Biochemist: The target is FabZ from Buchnera aphidicola, a 3-hydroxyacyl-ACP dehydratase of fatty acid synthesis.

Its sequence is: MYENNIFDLDFIFNALHHRYPFLLVDRIIKFEKDNFIISIKNVTINEYYFQGHFPIKKIVPGILLIESIAQTAGIFLFQNNISQKCAKKYYLSSIHKAQFKKPVIPGDQMIIKVILDQFFKNFYKFNALIKVDNNIVCKSIITCTNF

The starting design, a 91-residue minibinder, is: GKKKIEKAAEKIEKKAEKAVKKLLKKKGKKATLVEVQVDAFKVLMKALYAGALKFDENSGPDFAEAYLIFSAALTSLNDMAIEEYEKNMKS

Predicted structure:
């Protein structure tokens, strides 16, 4: 029972088809149906993309912050809609807003919160934010959809 | 619009597929899944470095388009790497 965590890596692997090095979510810490999900991505010096971004100063590219949000939203939709037999693949169809407030660097733990705002048919609009040390580093509004 | 994004993503996909197939031809069944995945990811990261984002703007059209190209390519490369590796192992 020590490792009785419903949101372990097997849960993430079932919810997303992404694998190393394309998977950018380490852990899910909270899920509320029809409401929100909270995930974690730990940023280490060993992340492959730091070899090129940037040789002198290691900063997580903004586009990868949005990708972590999108993967978290995908996990939310998988779990939120698990009783349905359809769509297994969700993808981001649009970005309405993306603000990058502080750099994210090696050693940071990103706490990623994705909140369902509204949906119409198979389009799901989310408000998202990422915090590091309780400071907002990224805010975004996105829409995801499926096939 | 969407056709422009799909065409740009397809260009990245074809470059990554070429790199992966070259690796598999060279190593045959000695290739590992991680090697294939990393080679595909290198192509994606090179495309990312070339498309530096405007950090001081709230997701202007150029950022959204760049992300959608990146996202489409990322998903495709993830799937392609696994598929090509598995095909290589089945002979």
């Amino acid at each position: 029972m020590y490792e009785n965590n419903i949101f372990d890596l097997d849960f993430i692997f079932n919810a997303l088809h992404h694998r190393y090095p394309f998977l950018l979510v380490d852990r899910i810490i909270k899920f509320e149906k029809d409401n929100f999900i909270i995930s974690i991505k730990n940023v280490t010096i060993n992340e492959y993309y730091f070899q090129g971004h940037f040789p002198i100063k290691k900063i997580v590219p903004g586009i990868l912050l949005i990708e972590s949000i999108a993967q978290t939203a995908g996990i939310f939709l998988f779990q939120n809609n698990i009783s349905q037999k359809c769509a297994k693949k969700y993808y981001l169809s649009s970005i309405h807003k993306a603000q990058f407030k502080k750099p994210v660097i090696p050693g940071d733990q990103m706490i990623i919160k994705v909140i369902l705002d509204q949906f119409f048919k198979n389009f799901y609009k989310f408000n998202a934010l990422i915090k590091v040390d309780n400071n907002i580093v990224c805010k975004s509004i996105i829409t995801c959809t499926n096939f | 619009g969407k056709k422009k994004i799909e065409k740009a993503a397809e260009k990245i996909e074809k470059k990554a597929e070429k790199a992966v197939k070259k690796l598999l031809k060279k190593k045959g069944k000695k290739a590992t899944l991680v090697e294939v995945q990393v080679d595909a990811f290198k192509v994606l990261m090179k495309a990312l470095y070339a498309g530096a984002l405007k950090f001081d703007e709230n997701s202007g059209p150029d950022f959204a388009e760049a992300y959608l190209i990146f996202s489409a390519a990322l998903t495709s490369l993830n799937d392609m790497a696994i598929e090509e590796y598995e095909k290589n192992m089945k002979s």

What does the site look like?

Structural biologist: Every structure and binding outcome here is computed, with nothing measured. The site is largely hydrophobic. Binder helix 2 lies against the target's Y20, P21, F22, Y48 and Y49. A binder loop reaches the target strand carrying A98 and F100, and helix 3 covers target I63, L64, I66 and I95, along with the acidic E67. The starting design is our first running best.

Biochemist: What happens with F to Y at position 41 and Y to F at position 49?

Structural biologist: Predicted binding is much weaker. In helix 2, binder F41 lies against target P21, F22 and Y48, while binder Y49 hydrogen-bonds to the backbone of target Y49 and G52. Burying a new hydroxyl or removing a bonded one could be costly, but the variant has no reliable pose to inspect.

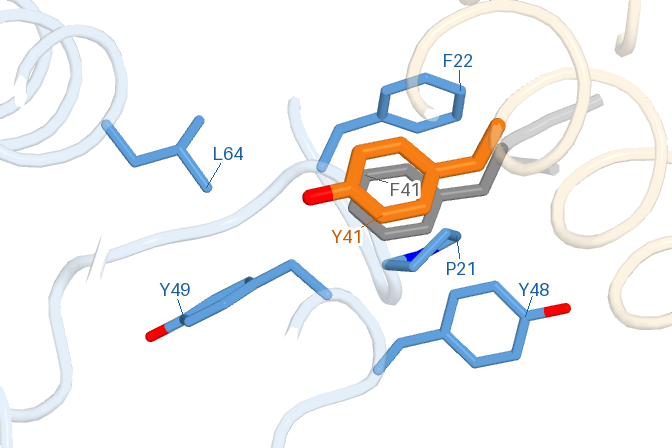
F to Y at position 41 near target P21, F22 and Y48, with the old side chain gray, the new one orange and target residues blue. In every panel, a dashed line is a polar contact in that particular model; a bond that most other predictions lack is treated as absent in the text.

Biochemist: And F to W at position 70 with I to V at position 82?

Structural biologist: Computed binding goes down sharply, leaving the binder's placement uncertain. In helix 3, F70 rests on target I63, L64 and E67, whereas binder I82 only grazes target R19. The larger indole may not fit, though the mutations are not separated.

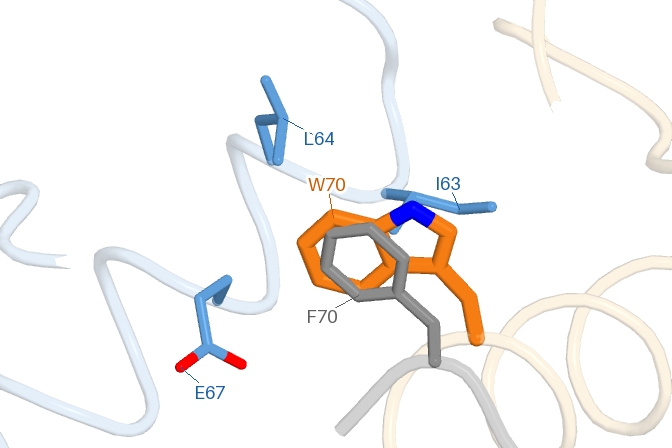
F to W at position 70, beside target I63, L64 and E67.

Biochemist: What about F to L at position 55 and D to S at position 79?

Structural biologist: The pair is predicted to impair binding severely. Binder loop residue F55 touches target F100, and D79 in helix 3 hydrogen-bonds to target H17. Smaller side chains might fall short of these partners, but no dependable complex emerges.

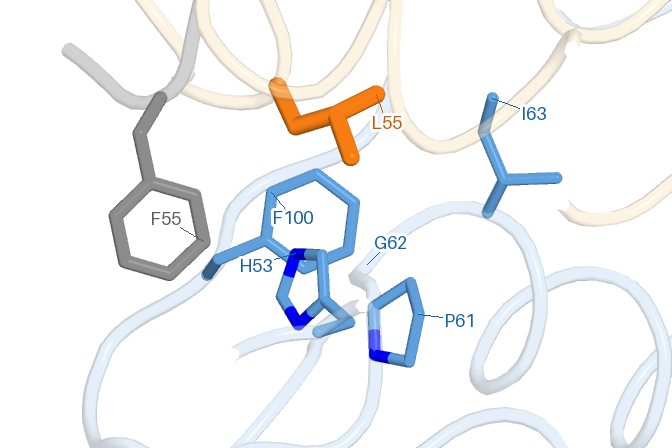
F to L at position 55, with target P61, I63 and F100.

Biochemist: Suppose we take F to A at position 41 and Y to I at position 67?

Structural biologist: Predicted binding is far weaker, with no trustworthy pose. Binder Y67, in helix 3, nestles among target I63, I66, L92 and I95 and hydrogen-bonds to target E67. Isoleucine cannot make that bond, and alanine probably leaves target P21 and F22 poorly covered.

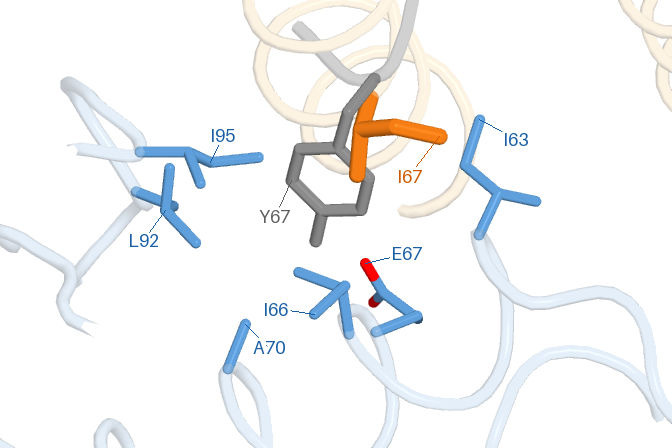
Y to I at position 67, laid onto the earlier pose near target I66, E67 and L92.

Biochemist: How does E to R at position 57 fare with F to M at position 70?

Structural biologist: Computed binding goes down steeply. Binder E57, in the loop, only skims target A98, so its contacts explain little. Flexible methionine may replace the flat ring poorly against target I63 and L64, but the new geometry is uncertain and the charge reversal could also matter.

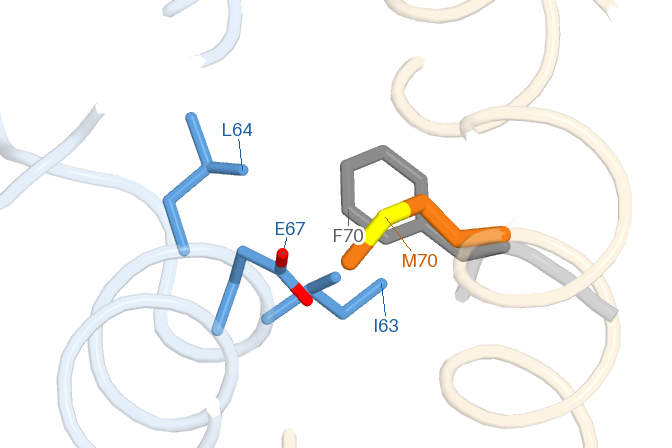
F to M at position 70, facing target I63, L64 and E67.

Biochemist: And Q to R at position 37 with G to L at position 60?

Structural biologist: Predicted binding is stronger, and this design becomes the running best. In helix 2, Q37 contacts target Y20 and hydrogen-bonds to its backbone; arginine instead lies along target R19 and F22. In helix 3, G60 has no steady partner, while leucine reaches target H96 and K97.

Elsewhere, binder V38 gains target P21, binder A64 gains target I95, and binder F55 trades target F100 for I63. Binder L44 leaves target F22, and binder S59 loses a hydrogen bond to target A98. Broader packing may outweigh those losses, though neither mutation earns the credit alone.

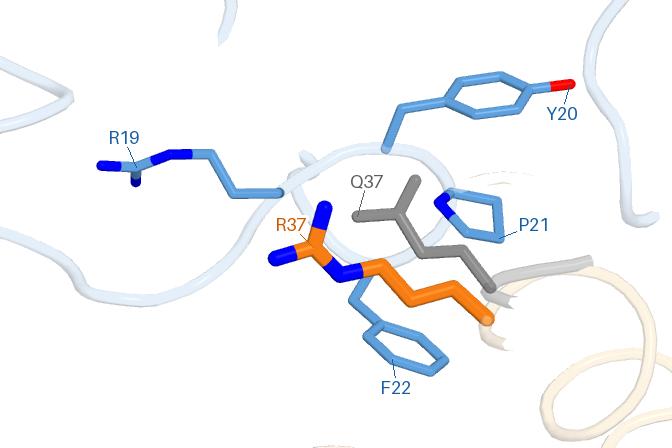
Q to R at position 37, alongside target R19, Y20 and F22.

Biochemist: From that design, what about M to I at position 45 and L to I at position 60?

Structural biologist: They are predicted to impair binding greatly. M45 in helix 2 contacts target Y49 and L64, and binder L60 meets target H96 and K97. Isoleucine branches near the backbone, which may suit these helices less well; the new contacts are unresolved.

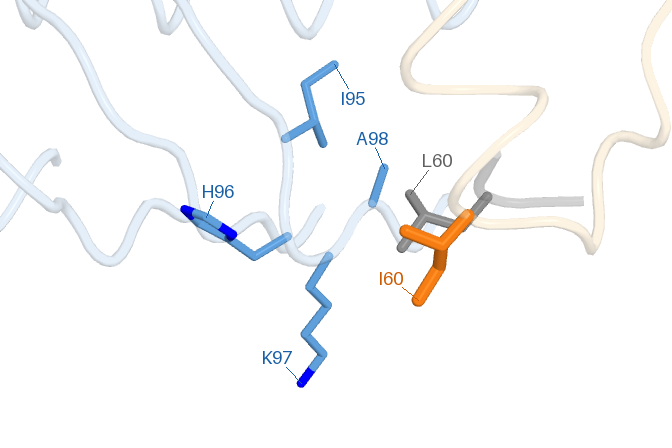
L to I at position 60, overlaid on the earlier pose by target H96 and K97.

Biochemist: What follows from F to M at position 55 and F to E at position 63?

Structural biologist: Predicted binding is much weaker. Binder F55 touches target I63, and F63 in helix 3 fills a patch including target I63, I66, I95, A98 and F100. Neither replacement keeps a steady contact, the binder shifts, and its Y67 loses the bond to target E67. Despite new hydrogen bonds elsewhere, a carboxylate probably suits this greasy patch poorly.

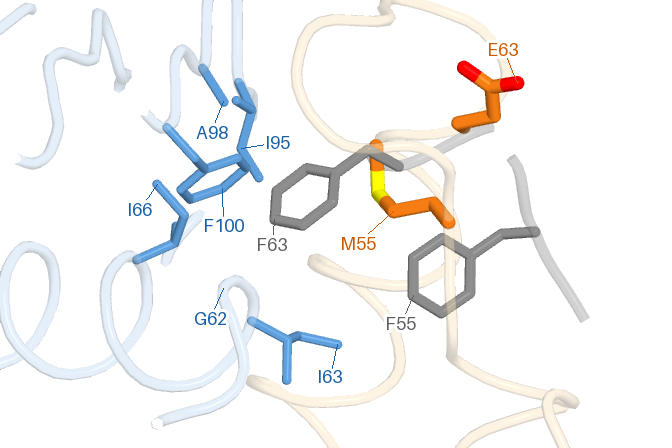
F to E at position 63 and F to M at position 55, with target I63, I95 and F100.

Biochemist: How about K to R at position 46 and Y to H at position 49?

Structural biologist: Computed binding goes down a long way, and the pose is unreliable. K46 in helix 2 has no lasting contact, but binder Y49 lies against target H53, F54 and P61 and bonds to the backbone of target Y49. Histidine may be too short to do both jobs.

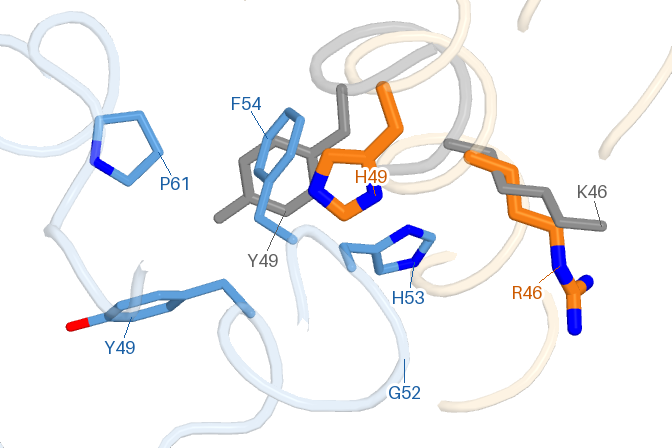
Y to H at position 49 and K to R at position 46, on the earlier pose near target H53, F54 and P61.

Biochemist: And R to W at position 37 with Y to N at position 49?

Structural biologist: Predicted binding is far weaker, without a convincing complex. Rigid tryptophan may not follow arginine's path along target R19 and F22, and asparagine has no ring to lay against target F54 and P61.

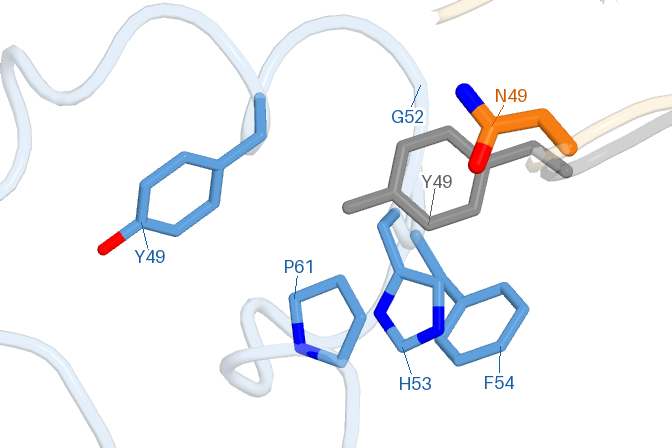
Y to N at position 49, among target Y49, F54 and P61.

Biochemist: What does Y to W at position 49 do with A to Y at position 64?

Structural biologist: This design is predicted to impair binding heavily. A64 in helix 3 sits against target I95, perhaps leaving little room for tyrosine, while tryptophan adds bulk and lacks the hydroxyl of binder Y49. With no settled pose, crowding remains an inference.

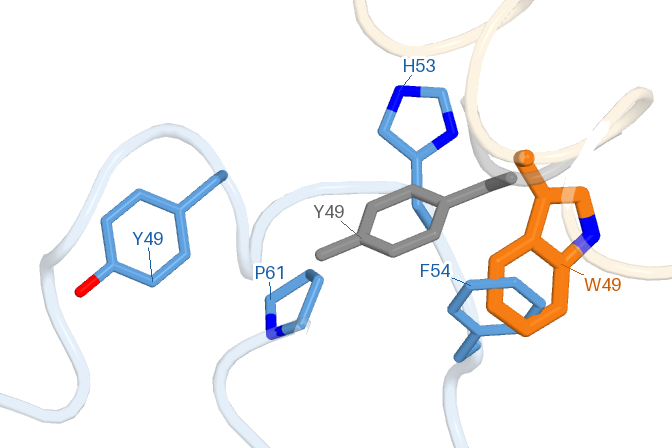
Y to W at position 49, placed on the earlier pose beside target H53, F54 and P61.

Biochemist: What about K to H at position 42 and L to Y at position 74?

Structural biologist: Computed binding goes down. In helix 2, histidine keeps lysine's contact with target Y48. In helix 3, tyrosine retains leucine's partners, target F22 and E67, adding target H18 and a bond to the F22 backbone. Binder L48 loses target I63, but the contacts do not clearly explain the decline.

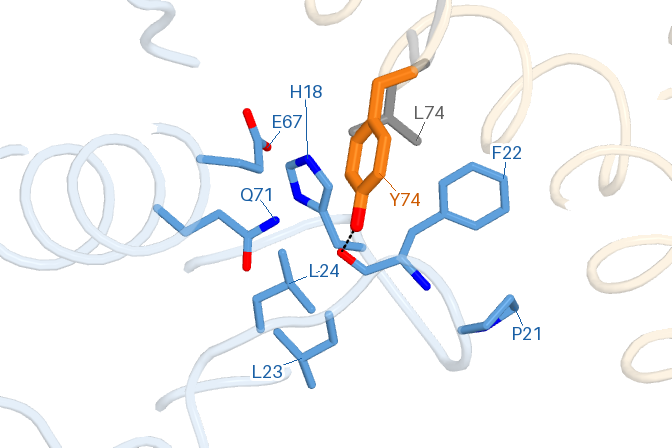
L to Y at position 74, with target H18, F22 and E67.

Biochemist: And F to W at position 41 with L to H at position 74?

Structural biologist: Predicted binding is weaker. Tryptophan keeps phenylalanine's partners and adds target Y49, while histidine keeps target F22 but exchanges E67 for H18. Binder Y49 also loses target H53, and binder N78 loses target F22. Together with the tyrosine result, this suggests that position 74 prefers leucine to a polar ring, although neither design isolates it.

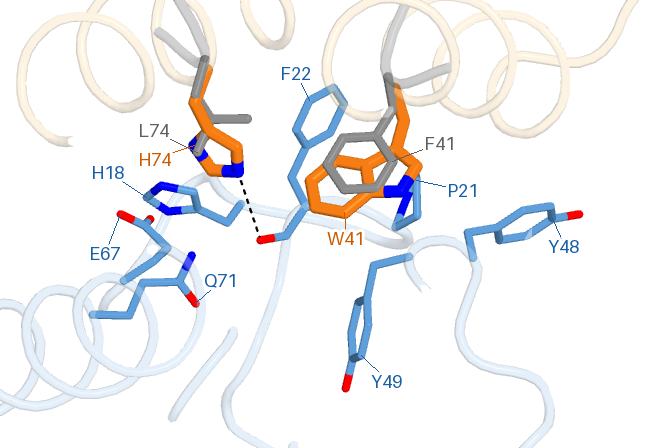
F to W at position 41 and L to H at position 74, around target H18, F22 and Y48.

Biochemist: How do Y to V at position 67 and L to N at position 68 fare?

Structural biologist: They are predicted to impair binding. Valine still touches target I63, I66 and I95 but loses target L92 and the bond to E67. Binder S71 now bonds to that glutamate, apparently without compensating. Binder position 68 only brushes target L92 and S93 either way, so the missing tyrosine is the likelier cause.

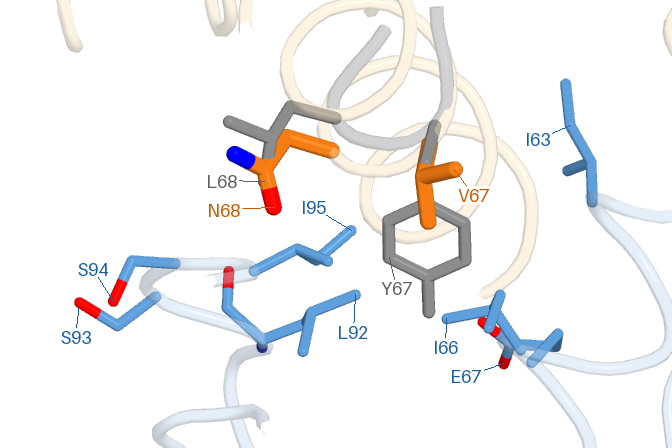
Y to V at position 67 and L to N at position 68, near target E67, L92 and I95.

Biochemist: Suppose we pair A to L at position 64 with Y to W at position 67?

Structural biologist: Computed binding goes down drastically, and the binder cannot be placed with confidence. Both original residues contact target I95, so enlarging them together may overfill that area. Tryptophan also lacks the hydroxyl suited to target E67.

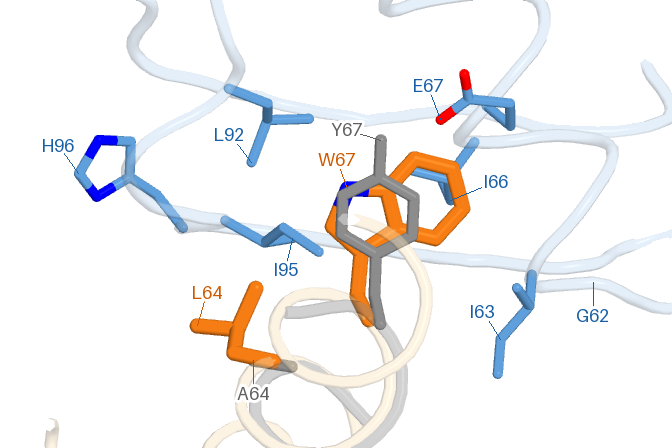
Y to W at position 67 and A to L at position 64, on the earlier pose by target E67 and I95.

Biochemist: What about R to L at position 37 and Y to L at position 67?

Structural biologist: Predicted binding is much weaker. Leucine has less reach than arginine toward target R19 and F22, and cannot replace tyrosine's hydrogen bond to target E67. Either could matter; the resulting arrangement is too uncertain to tell.

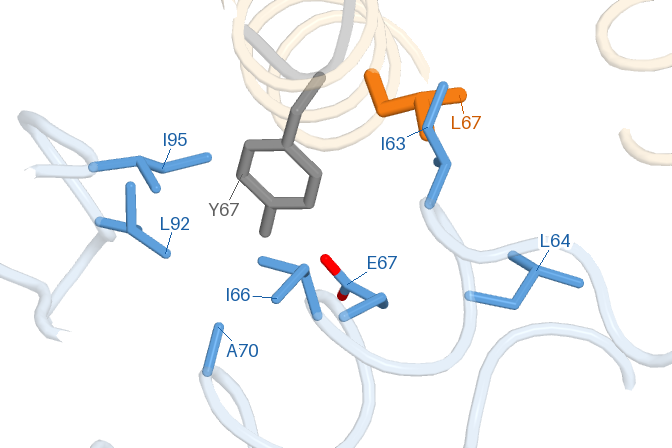
Y to L at position 67, superposed on the earlier pose with target I66, E67 and L92.

Biochemist: And L to K at position 48 with N to Q at position 78?

Structural biologist: These mutations are predicted to impair binding severely, with no credible docking. L48 in helix 2 covers target P61 and I63, and N78 in helix 3 touches target F22. Lysine's charge probably suits that nonpolar surface badly, though the longer amide may contribute.

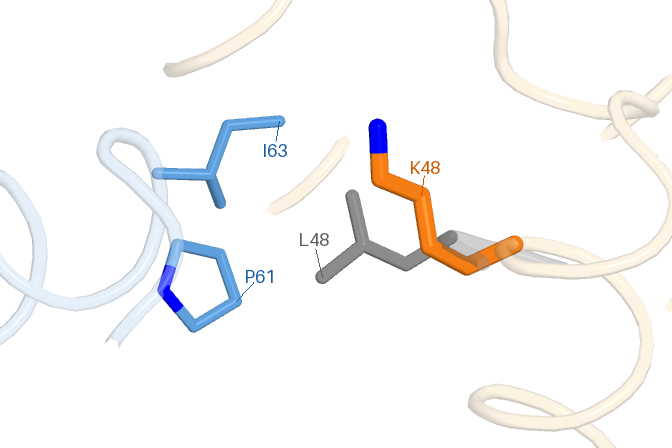
L to K at position 48, set on the earlier pose against target P61 and I63.

Biochemist: What happens with V to D at position 34 and K to D at position 46?

Structural biologist: Computed binding goes up, making this the running best. Both positions lie in helix 2. Binder V34 rests on target Y20, which aspartate only grazes. At position 46, an unengaged lysine gives way to an aspartate that hydrogen-bonds to target H53, while binder Y49 loses contact with that histidine. A carboxylate is a good acceptor for histidine, so the new bond plausibly helps, but its effect is not isolated.

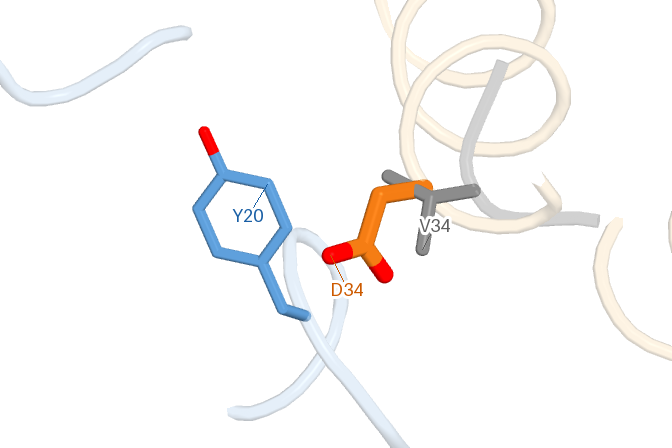
V to D at position 34, next to target Y20.

Biochemist: From there, what about F to L at position 41 and L to N at position 48?

Structural biologist: Predicted binding is far weaker. Binder L41 keeps target P21, F22 and Y48 but misses target Y49, which phenylalanine reaches in the running best. Binder N48 leaves target P61 and scarcely meets I63, and binder Y49 loses its bond to the target backbone. Thinner hydrophobic packing is a likely explanation.

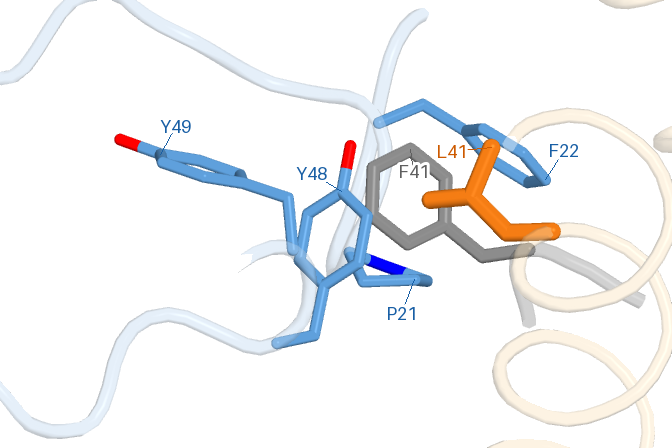
F to L at position 41, with target P21, F22, Y48 and Y49.

Biochemist: Which design is best overall?

Structural biologist: The one carrying V to D at position 34, Q to R at position 37, K to D at position 46 and G to L at position 60. Its predicted binding is much stronger than the starting design's, and its interface is modelled with confidence.

Its sequence is: GKKKIEKAAEKIEKKAEKAVKKLLKKKGKKATLDEVRVDAFKVLMDALYAGALKFDENSLPDFAEAYLIFSAALTSLNDMAIEEYEKNMKS

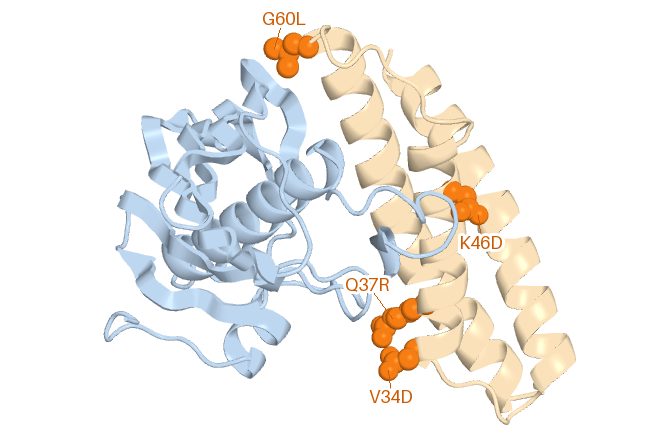
The whole final complex, with the target pale blue, the binder pale orange and side chains that differ from the start as orange spheres.

Biochemist: So what does this target want from a binder?

Structural biologist: The predictions favor a closely fitted hydrophobic face with well-placed hydrogen bonds. On binder helix 2, that means F41 against target P21, F22 and Y48, flexible M45 by target L64, nonpolar L48 over target P61 and I63, and a tyrosine at position 49 reaching the target backbone. On helix 3, they favor phenylalanines at positions 63 and 70 around target I63, small A64, Y67 bonded to target E67, and L74 on target F22.

Around that core, they favor binder R37 with L60 for extended packing, and D34 with D46, the latter bonding to target H53. They disfavor charged or polar replacements on the nonpolar patches, shrinking the aromatic residues, and adding bulk to the core, even when it brings new contacts. Since the mutations all come in pairs, each preference at a single position remains an inference.